# Antibody mutations against a TfoX/Sxy family protein

The target is a TfoX/Sxy family protein from Actinomycetes: MPYDEQLAERVRALVPSLPVAPVRERPMFGGLGFLTDGGHMAVCVAGSGEGLLVRVPAEDSPALRAQDGVGPMVMGGRASASWVVVATGLLTDYDALRAWCRRGDAVAAALPPKER

The starting Fv, with its heavy chain (HC) and light chain (LC) each numbered sequentially: VH: EVQLLESGGGLVQPGGSLRLSCAASGFTFSDYYMSWVRQAPGKGLEWVSSIGRKGSNIYYADSVKGRFTISRDNSKNTLYLQMNSLRAEDTAVYYCAREYYARYKEPDPMDVWGQGTTVTVSS VL: QAVLTQPASLSASPGASASLTCTLRSGFNVRDYDIYWYQQKPGSPPQYLLRYWSDSSKQQGSGVPSRFSGSKDASANAGILLISGLQSEDEADYYCMIHHWGRRVFGGGTKLTVL

Predicted structure:
Amino acid sequence: MPYDEQLAERVRALVPSLPVAPVRERPMFGGLGFLTDGGHMAVCVAGSGEGLLVRVPAEDSPALRAQDGVGPMVMGGRASASWVVVATGLLTDYDALRAWCRRGDAVAAALPPKER
Amino acid sequence: EVQLLESGGGLVQPGGSLRLSCAASGFTFSDYYMSWVRQAPGKGLEWVSSIGRKGSNIYYADSVKGRFTISRDNSKNTLYLQMNSLRAEDTAVYYCAREYYARYKEPDPMDVWGQGTTVTVSS
Amino acid sequence: QAVLTQPASLSASPGASASLTCTLRSGFNVRDYDIYWYQQKPGSPPQYLLRYWSDSSKQQGSGVPSRFSGSKDASANAGILLISGLQSEDEADYYCMIHHWGRRVFGGGTKLTVL
Repeated sequence: MPYDEQLAERVRALVPSLPVAPVRERPMFGGLGFLTDGGHMAVCVAGSGEGLLVRVPAEDSPALRAQDGVGPMVMGGRASASWVVVATGLLTDYDALRAWCRRGDAVAAALPPKER
Repeated sequence: EVQLLESGGGLVQPGGSLRLSCAASGFTFSDYYMSWVRQAPGKGLEWVSSIGRKGSNIYYADSVKGRFTISRDNSKNTLYLQMNSLRAEDTAVYYCAREYYARYKEPDPMDVWGQGTTVTVSS
Repeated sequence: QAVLTQPASLSASPGASASLTCTLRSGFNVRDYDIYWYQQKPGSPPQYLLRYWSDSSKQQGSGVPSRFSGSKDASANAGILLISGLQSEDEADYYCMIHHWGRRVFGGGTKLTVL
């Protein structure tokens, strides 16, 4: 499944202006991941109509998922505590897309750099 | 009260080295990105470097890359700038600034600044 | 080429308004950037004034009077700092700033004189 190319272009247009701009694009989770220099994925563009995966603090995940259009990211039958899925309907507004991208960027930026 | 206090400035010859420190108090230092910004005499602000909460996401201005190293010690609430191969154009007041708190809210960029420490690079 | 361009100076009378511009270089679109504004008085460090993205996404710095406001002029590709009801204490240097690829890019600054 190819990722949602239109959403990816919109996210890509926001990347340079994020406070900790993701510097790499990588296929991950069956979509297109946007990674910070520290090696952490901030957001991932899923397939067409499948929305945006956004990194969140685990303690915030239940409250965020209580919002209509925000659900769990499920990998291998388990919901991730560190990720939510934001439906494309919530992302049609440019300010809303930016707010979600900034959230994922800020959370990824708070993580210690990955060892290489 | 939130405070940042820079130190380590002084007079140095071209090619020399200095290490700047910024002591933080009144807030949870490890929750914030930190930056160094400099201002040459009679000139505008120039961003020098930024560092993430735990040493990730380090950025440098092109004018200092390869010569300056930003670091932090969260156990001592201290930000550092190691400046090597100093040049006359590095002469400036160096400010440290608290950048943003990356949890739950949009961060305030450079919302608290120190008083600055003066670096003079001269023969 | 400078990424952000500000006029070097601007003068205005007490009680009037001043409109300070921060123009992005060709190849940048002001719509895509948070525009941050800082004030610096002689002999002092800069102070954060405000951030503007849109009317629904903006932030006033702590203790900054509401007569300071931000906006954007898309046709000029510029961020705008509006200072209304000018007071003598508003005489200062004003800098805009954006984030670009992790870098913090300042404009050259505008010296505002209140006559």

All structures and outcomes here are computed predictions, and none has been measured in an experiment.

## Trial 1

Problem: What does HC Y100->I / LC S56->L, in CDR-H3 and CDR-L2, do to the starting design?

Solution: Predicted affinity is about the same, so the start remains the template, the running best. HC position 100 has no stable target contact with either side chain. Leucine gives up the serine's hydrogen bond to target D95, perhaps offset by new CDR-H3 contacts with target P19, R102 and D105.

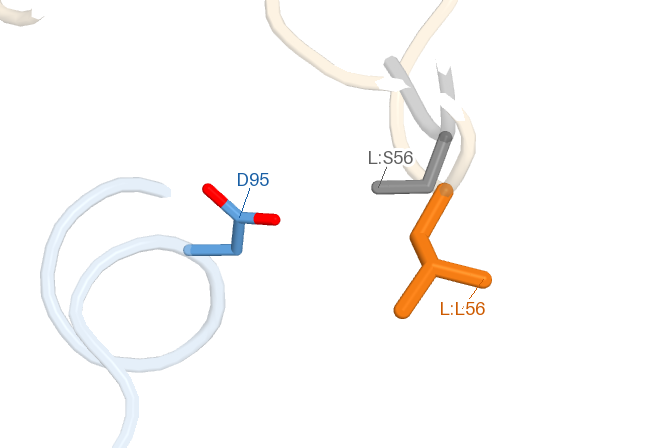
LC S56->L beside target D95, with the old side chain gray, the new one orange and the target blue. Here and below, any dashes link polar atoms that lie close in one sampled model; the text counts only contacts that most of the models share.

## Trial 2

Problem: How does LC G102->I in CDR-L3 fare?

Solution: It is predicted to impair binding severely and is dropped. The glycine only grazes target P19 and A21, and the mutant cannot be placed reliably on the target. This loop may need glycine's small size or backbone freedom.

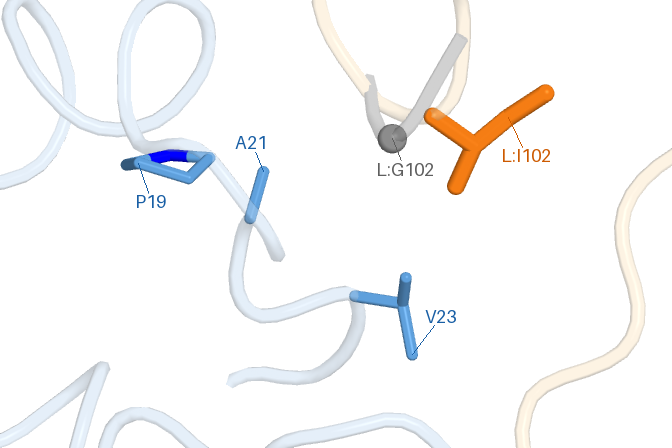
LC G102->I with target P19, A21 and V23.

## Trial 3

Problem: What follows from two phenylalanines in that loop, LC W101->F / LC G102->F?

Solution: Predicted affinity falls steeply, and the template stays. LC W101 lies against target V15, P16 and A21, with a backbone hydrogen bond to P16. The mutant has no dependable bound structure to compare. Replacing the glycine could be enough, given trial 2, so the tryptophan's share is unknown.

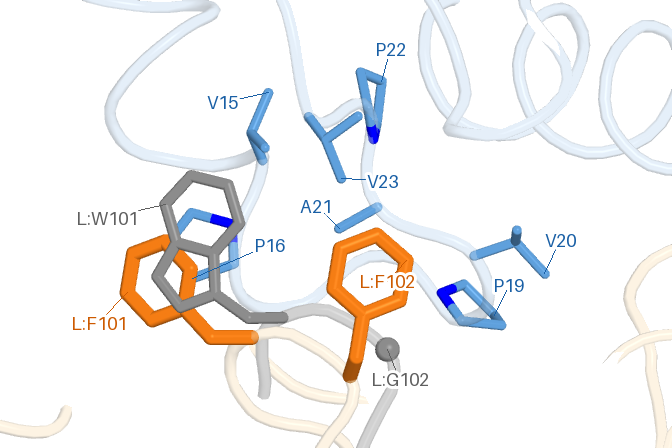
LC W101->F / LC G102->F with target V15, P16, P19 and A21.

## Trial 4

Problem: Does exchanging one positive residue for another, HC K54->R in CDR-H2, matter?

Solution: It brings a large predicted gain and becomes the template. Lysine merely brushes target P112, whereas arginine rests against it and hydrogen-bonds to the backbone of target A110. Its broad guanidinium group probably suits an exposed carbonyl at the end of this helix.

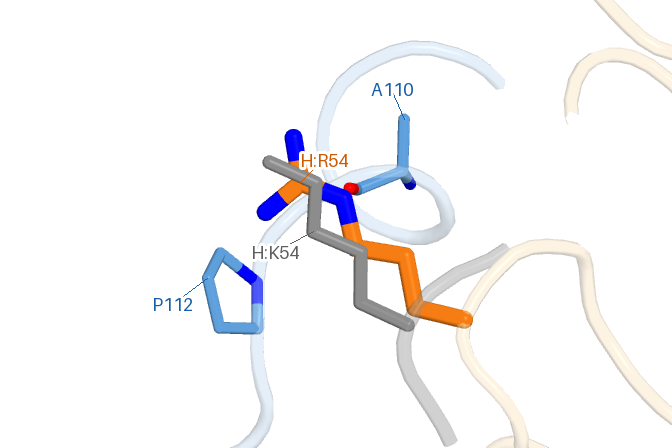
HC K54->R with target A110 and P112.

## Trial 5

Problem: What comes of LC S54->R / LC H99->I, in CDR-L2 and CDR-L3?

Solution: The pair is far inferior by the score and is discarded. Arginine replaces serine's hydrogen bond to target D95 with packing and a salt bridge, while isoleucine keeps histidine's contact with target P19. Elsewhere, HC R54 loses its bond to target A110, and HC E106 its salt bridge to target R98. Fitting the long arginine may shift the interface, though neither mutation is tested alone.

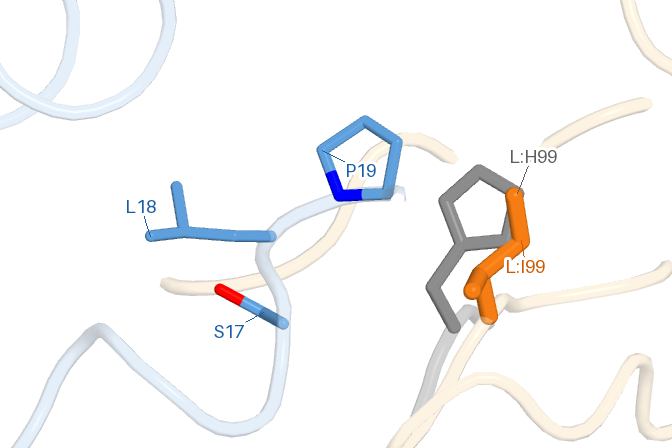
LC H99->I with target S17, L18 and P19.

## Trial 6

Problem: What happens when both CDR-L3 histidines change, in LC H99->L / LC H100->F?

Solution: Predicted binding holds level, and the template is unchanged. Leucine sits against target P19 as histidine does, and phenylalanine makes fuller contact with target P16. These prolines appear to accept nonpolar partners, but the extra packing brings no clear benefit.

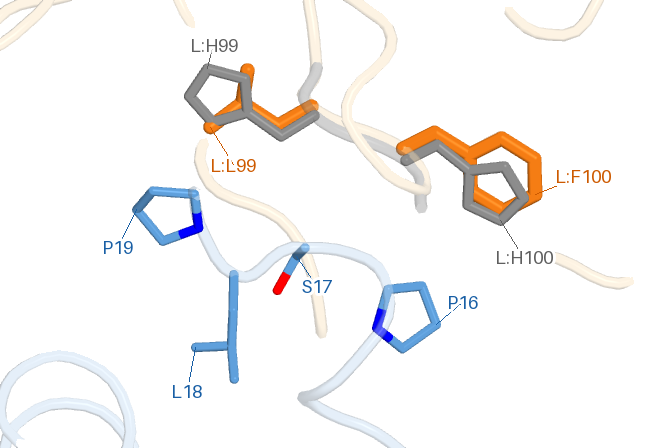
LC H99->L / LC H100->F with target P16 through P19.

## Trial 7

Problem: How does HC Y33->R / LC H99->L, in CDR-H1 and CDR-L3, compare?

Solution: It is expected to reduce affinity greatly and is not kept. HC Y33 packs against target V20 and hydrogen-bonds to the backbone of target A109, whereas arginine scarcely reaches V20. CDR-H3 also loses packing with target P19 and P57. The leucine still meets P19 and is tolerated in trial 6, so losing the aromatic ring is the likelier cause.

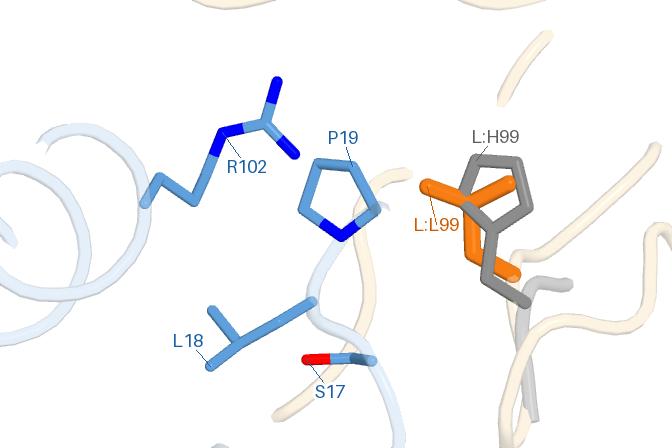
LC H99->L with target S17, L18, P19 and R102.

## Trial 8

Problem: What if the same leucine accompanies a CDR-L1 mutation, as LC D32->F / LC H99->L?

Solution: Predicted affinity rises, and both mutations enter the template. Phenylalanine trades aspartate's hydrogen bond to target Y94 for packing against that ring, retaining contact with target A13 and a backbone hydrogen bond to target S17. Leucine only skims target P16, S17 and P19. LC W53 loses contact with target Y94, and HC Y101 with target A106. An aromatic group between A13 and Y94 plausibly explains the gain, although it is never tested alone.

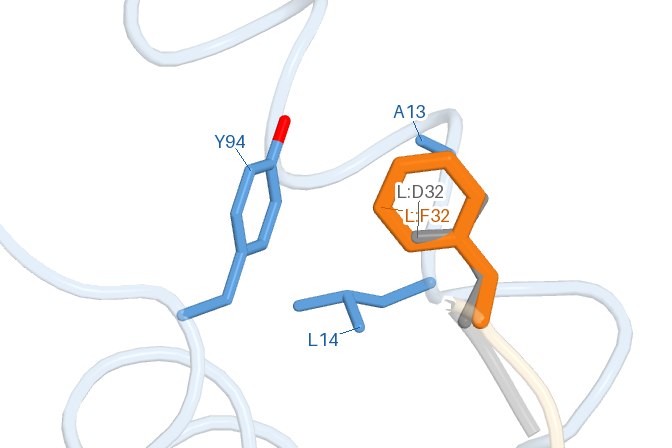
LC D32->F with target A13, L14 and Y94.

## Trial 9

Problem: What is the effect of removing a CDR-H3 hydroxyl with HC Y101->F?

Solution: The variant is about equal by the score, so tyrosine stays. Tyrosine has no persistent target contact in this template, while phenylalanine settles against target P19. Apparently neither the hydroxyl nor the added contact counts for much.

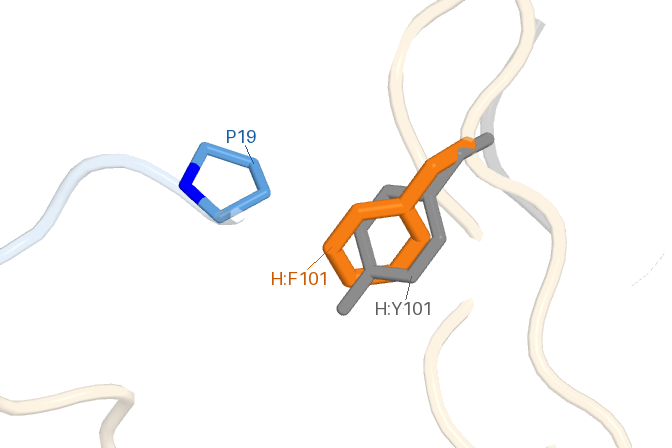
HC Y101->F with target P19.

## Trial 10

Problem: Where does HC A102->S / HC K105->Y, also in CDR-H3, lead?

Solution: It is predicted to improve binding, and both mutations carry forward. Serine, like alanine, hardly meets target A106. At HC position 105, a backbone hydrogen bond to target R102 gives way to packing against target R102 and R103, while HC E106 loses its salt bridge to that R102. A ring can lie along arginines without lysine's charge repulsion, which may explain the result, though serine could contribute.

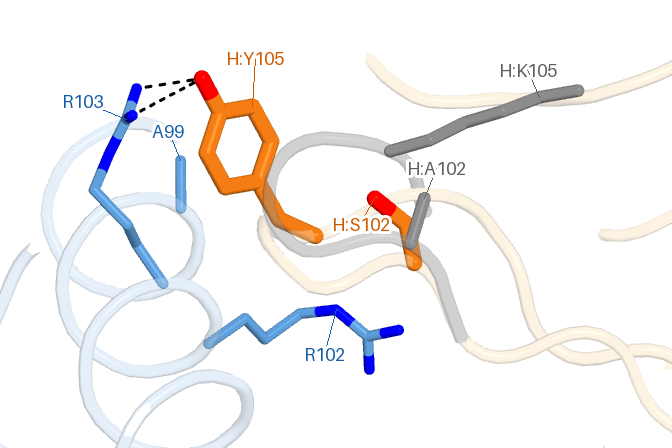
HC A102->S / HC K105->Y with target A99, R102 and R103.

## Trial 11

Problem: How does a smaller aromatic residue in CDR-L2, LC W53->Y, perform?

Solution: The predicted loss is large, and tryptophan is retained. Tyrosine keeps the packing against target R98 but loses tryptophan's contact with target L14 and its hydrogen bond to target D95. LC S54 and LC S56 also lose their bonds to D95, although LC R31 gains a salt bridge to it. The indole seems to position the whole loop by combining a broad surface with a well-placed hydrogen-bond donor.

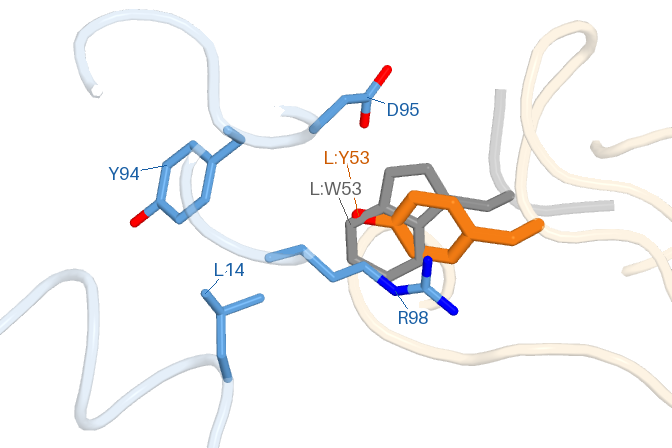
LC W53->Y with target L14, Y94, D95 and R98.

## Trial 12

Problem: What results from HC Y104->R / LC W101->S, in CDR-H3 and CDR-L3?

Solution: Predicted affinity falls, and the template stands. Serine preserves the backbone hydrogen bond with target P16 but loses tryptophan's packing against target V15, P16 and A21. HC position 104 goes from glancing contact with target R102 and R103 to no lasting contact. Uncovering the nonpolar patch probably matters, but placing arginine near arginines might too.

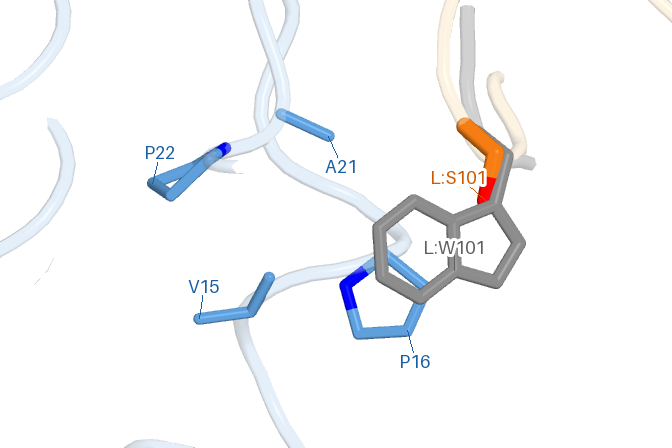
LC W101->S with target V15, P16, A21 and P22.

## Trial 13

Problem: What about HC Y104->W / LC S54->K, in CDR-H3 and CDR-L2?

Solution: The combination is expected to reduce affinity sharply and is set aside. Tryptophan finds no stable partner on the target. Lysine replaces serine's hydrogen bond with packing and a salt bridge to target D95, while LC W53 loses contact with target L14. As in trial 5, a long positive residue at LC position 54 may disturb other contacts, though both trials include a second mutation.

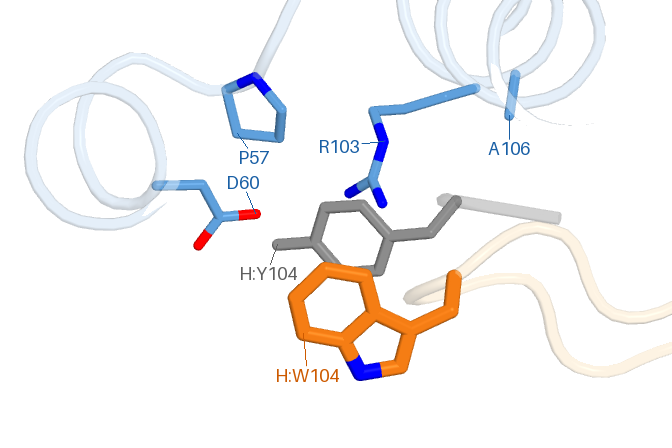
HC Y104->W with target P57, D60, R103 and A106.

## Trial 14

Problem: What does a longer side chain in CDR-H3, HC S102->M, do?

Solution: Predicted affinity is essentially unchanged, and serine remains. Methionine packs against target P19 and A106, whereas serine only brushes A106. The contacts do not explain why this earns nothing.

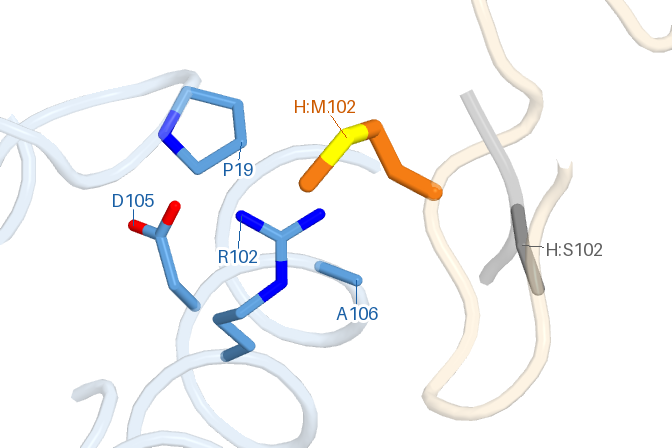
HC S102->M with target P19, R102, D105 and A106.

## The final design and what the target wants

The best design is the template from trial 10, far superior to the start by the score. It carries HC K54->R / HC A102->S / HC K105->Y / LC D32->F / LC H99->L.

Its sequence: VH: EVQLLESGGGLVQPGGSLRLSCAASGFTFSDYYMSWVRQAPGKGLEWVSSIGRRGSNIYYADSVKGRFTISRDNSKNTLYLQMNSLRAEDTAVYYCAREYYSRYYEPDPMDVWGQGTTVTVSS VL: QAVLTQPASLSASPGASASLTCTLRSGFNVRFYDIYWYQQKPGSPPQYLLRYWSDSSKQQGSGVPSRFSGSKDASANAGILLISGLQSEDEADYYCMILHWGRRVFGGGTKLTVL

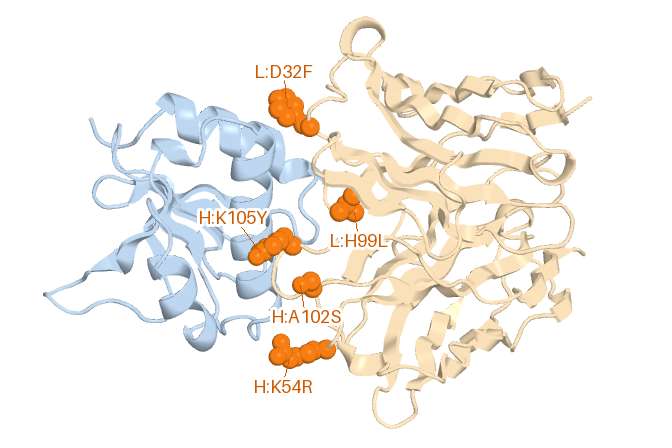
The whole final complex, with the target pale blue, the binder pale orange and side chains that differ from the start as orange spheres.

The predictions favor arginine at HC position 54, bonding to the backbone of target A110, and tryptophan at LC position 53, spanning target L14, D95 and R98. Single mutations support both. Paired mutations suggest further aromatic anchors: LC F32 against target A13 and Y94, LC W101 over target V15, P16 and A21, HC Y33 on target V20, and HC Y105 along target R102 and R103.

The predictions also favor keeping LC G102 and probably the small, polar LC S54. They argue against bulk at the former and long positive side chains at the latter, even when a salt bridge forms. Extra nonpolar contact with target P19 from CDR-H3 makes little predicted difference, so preserving the anchors appears to matter more than adding contacts there.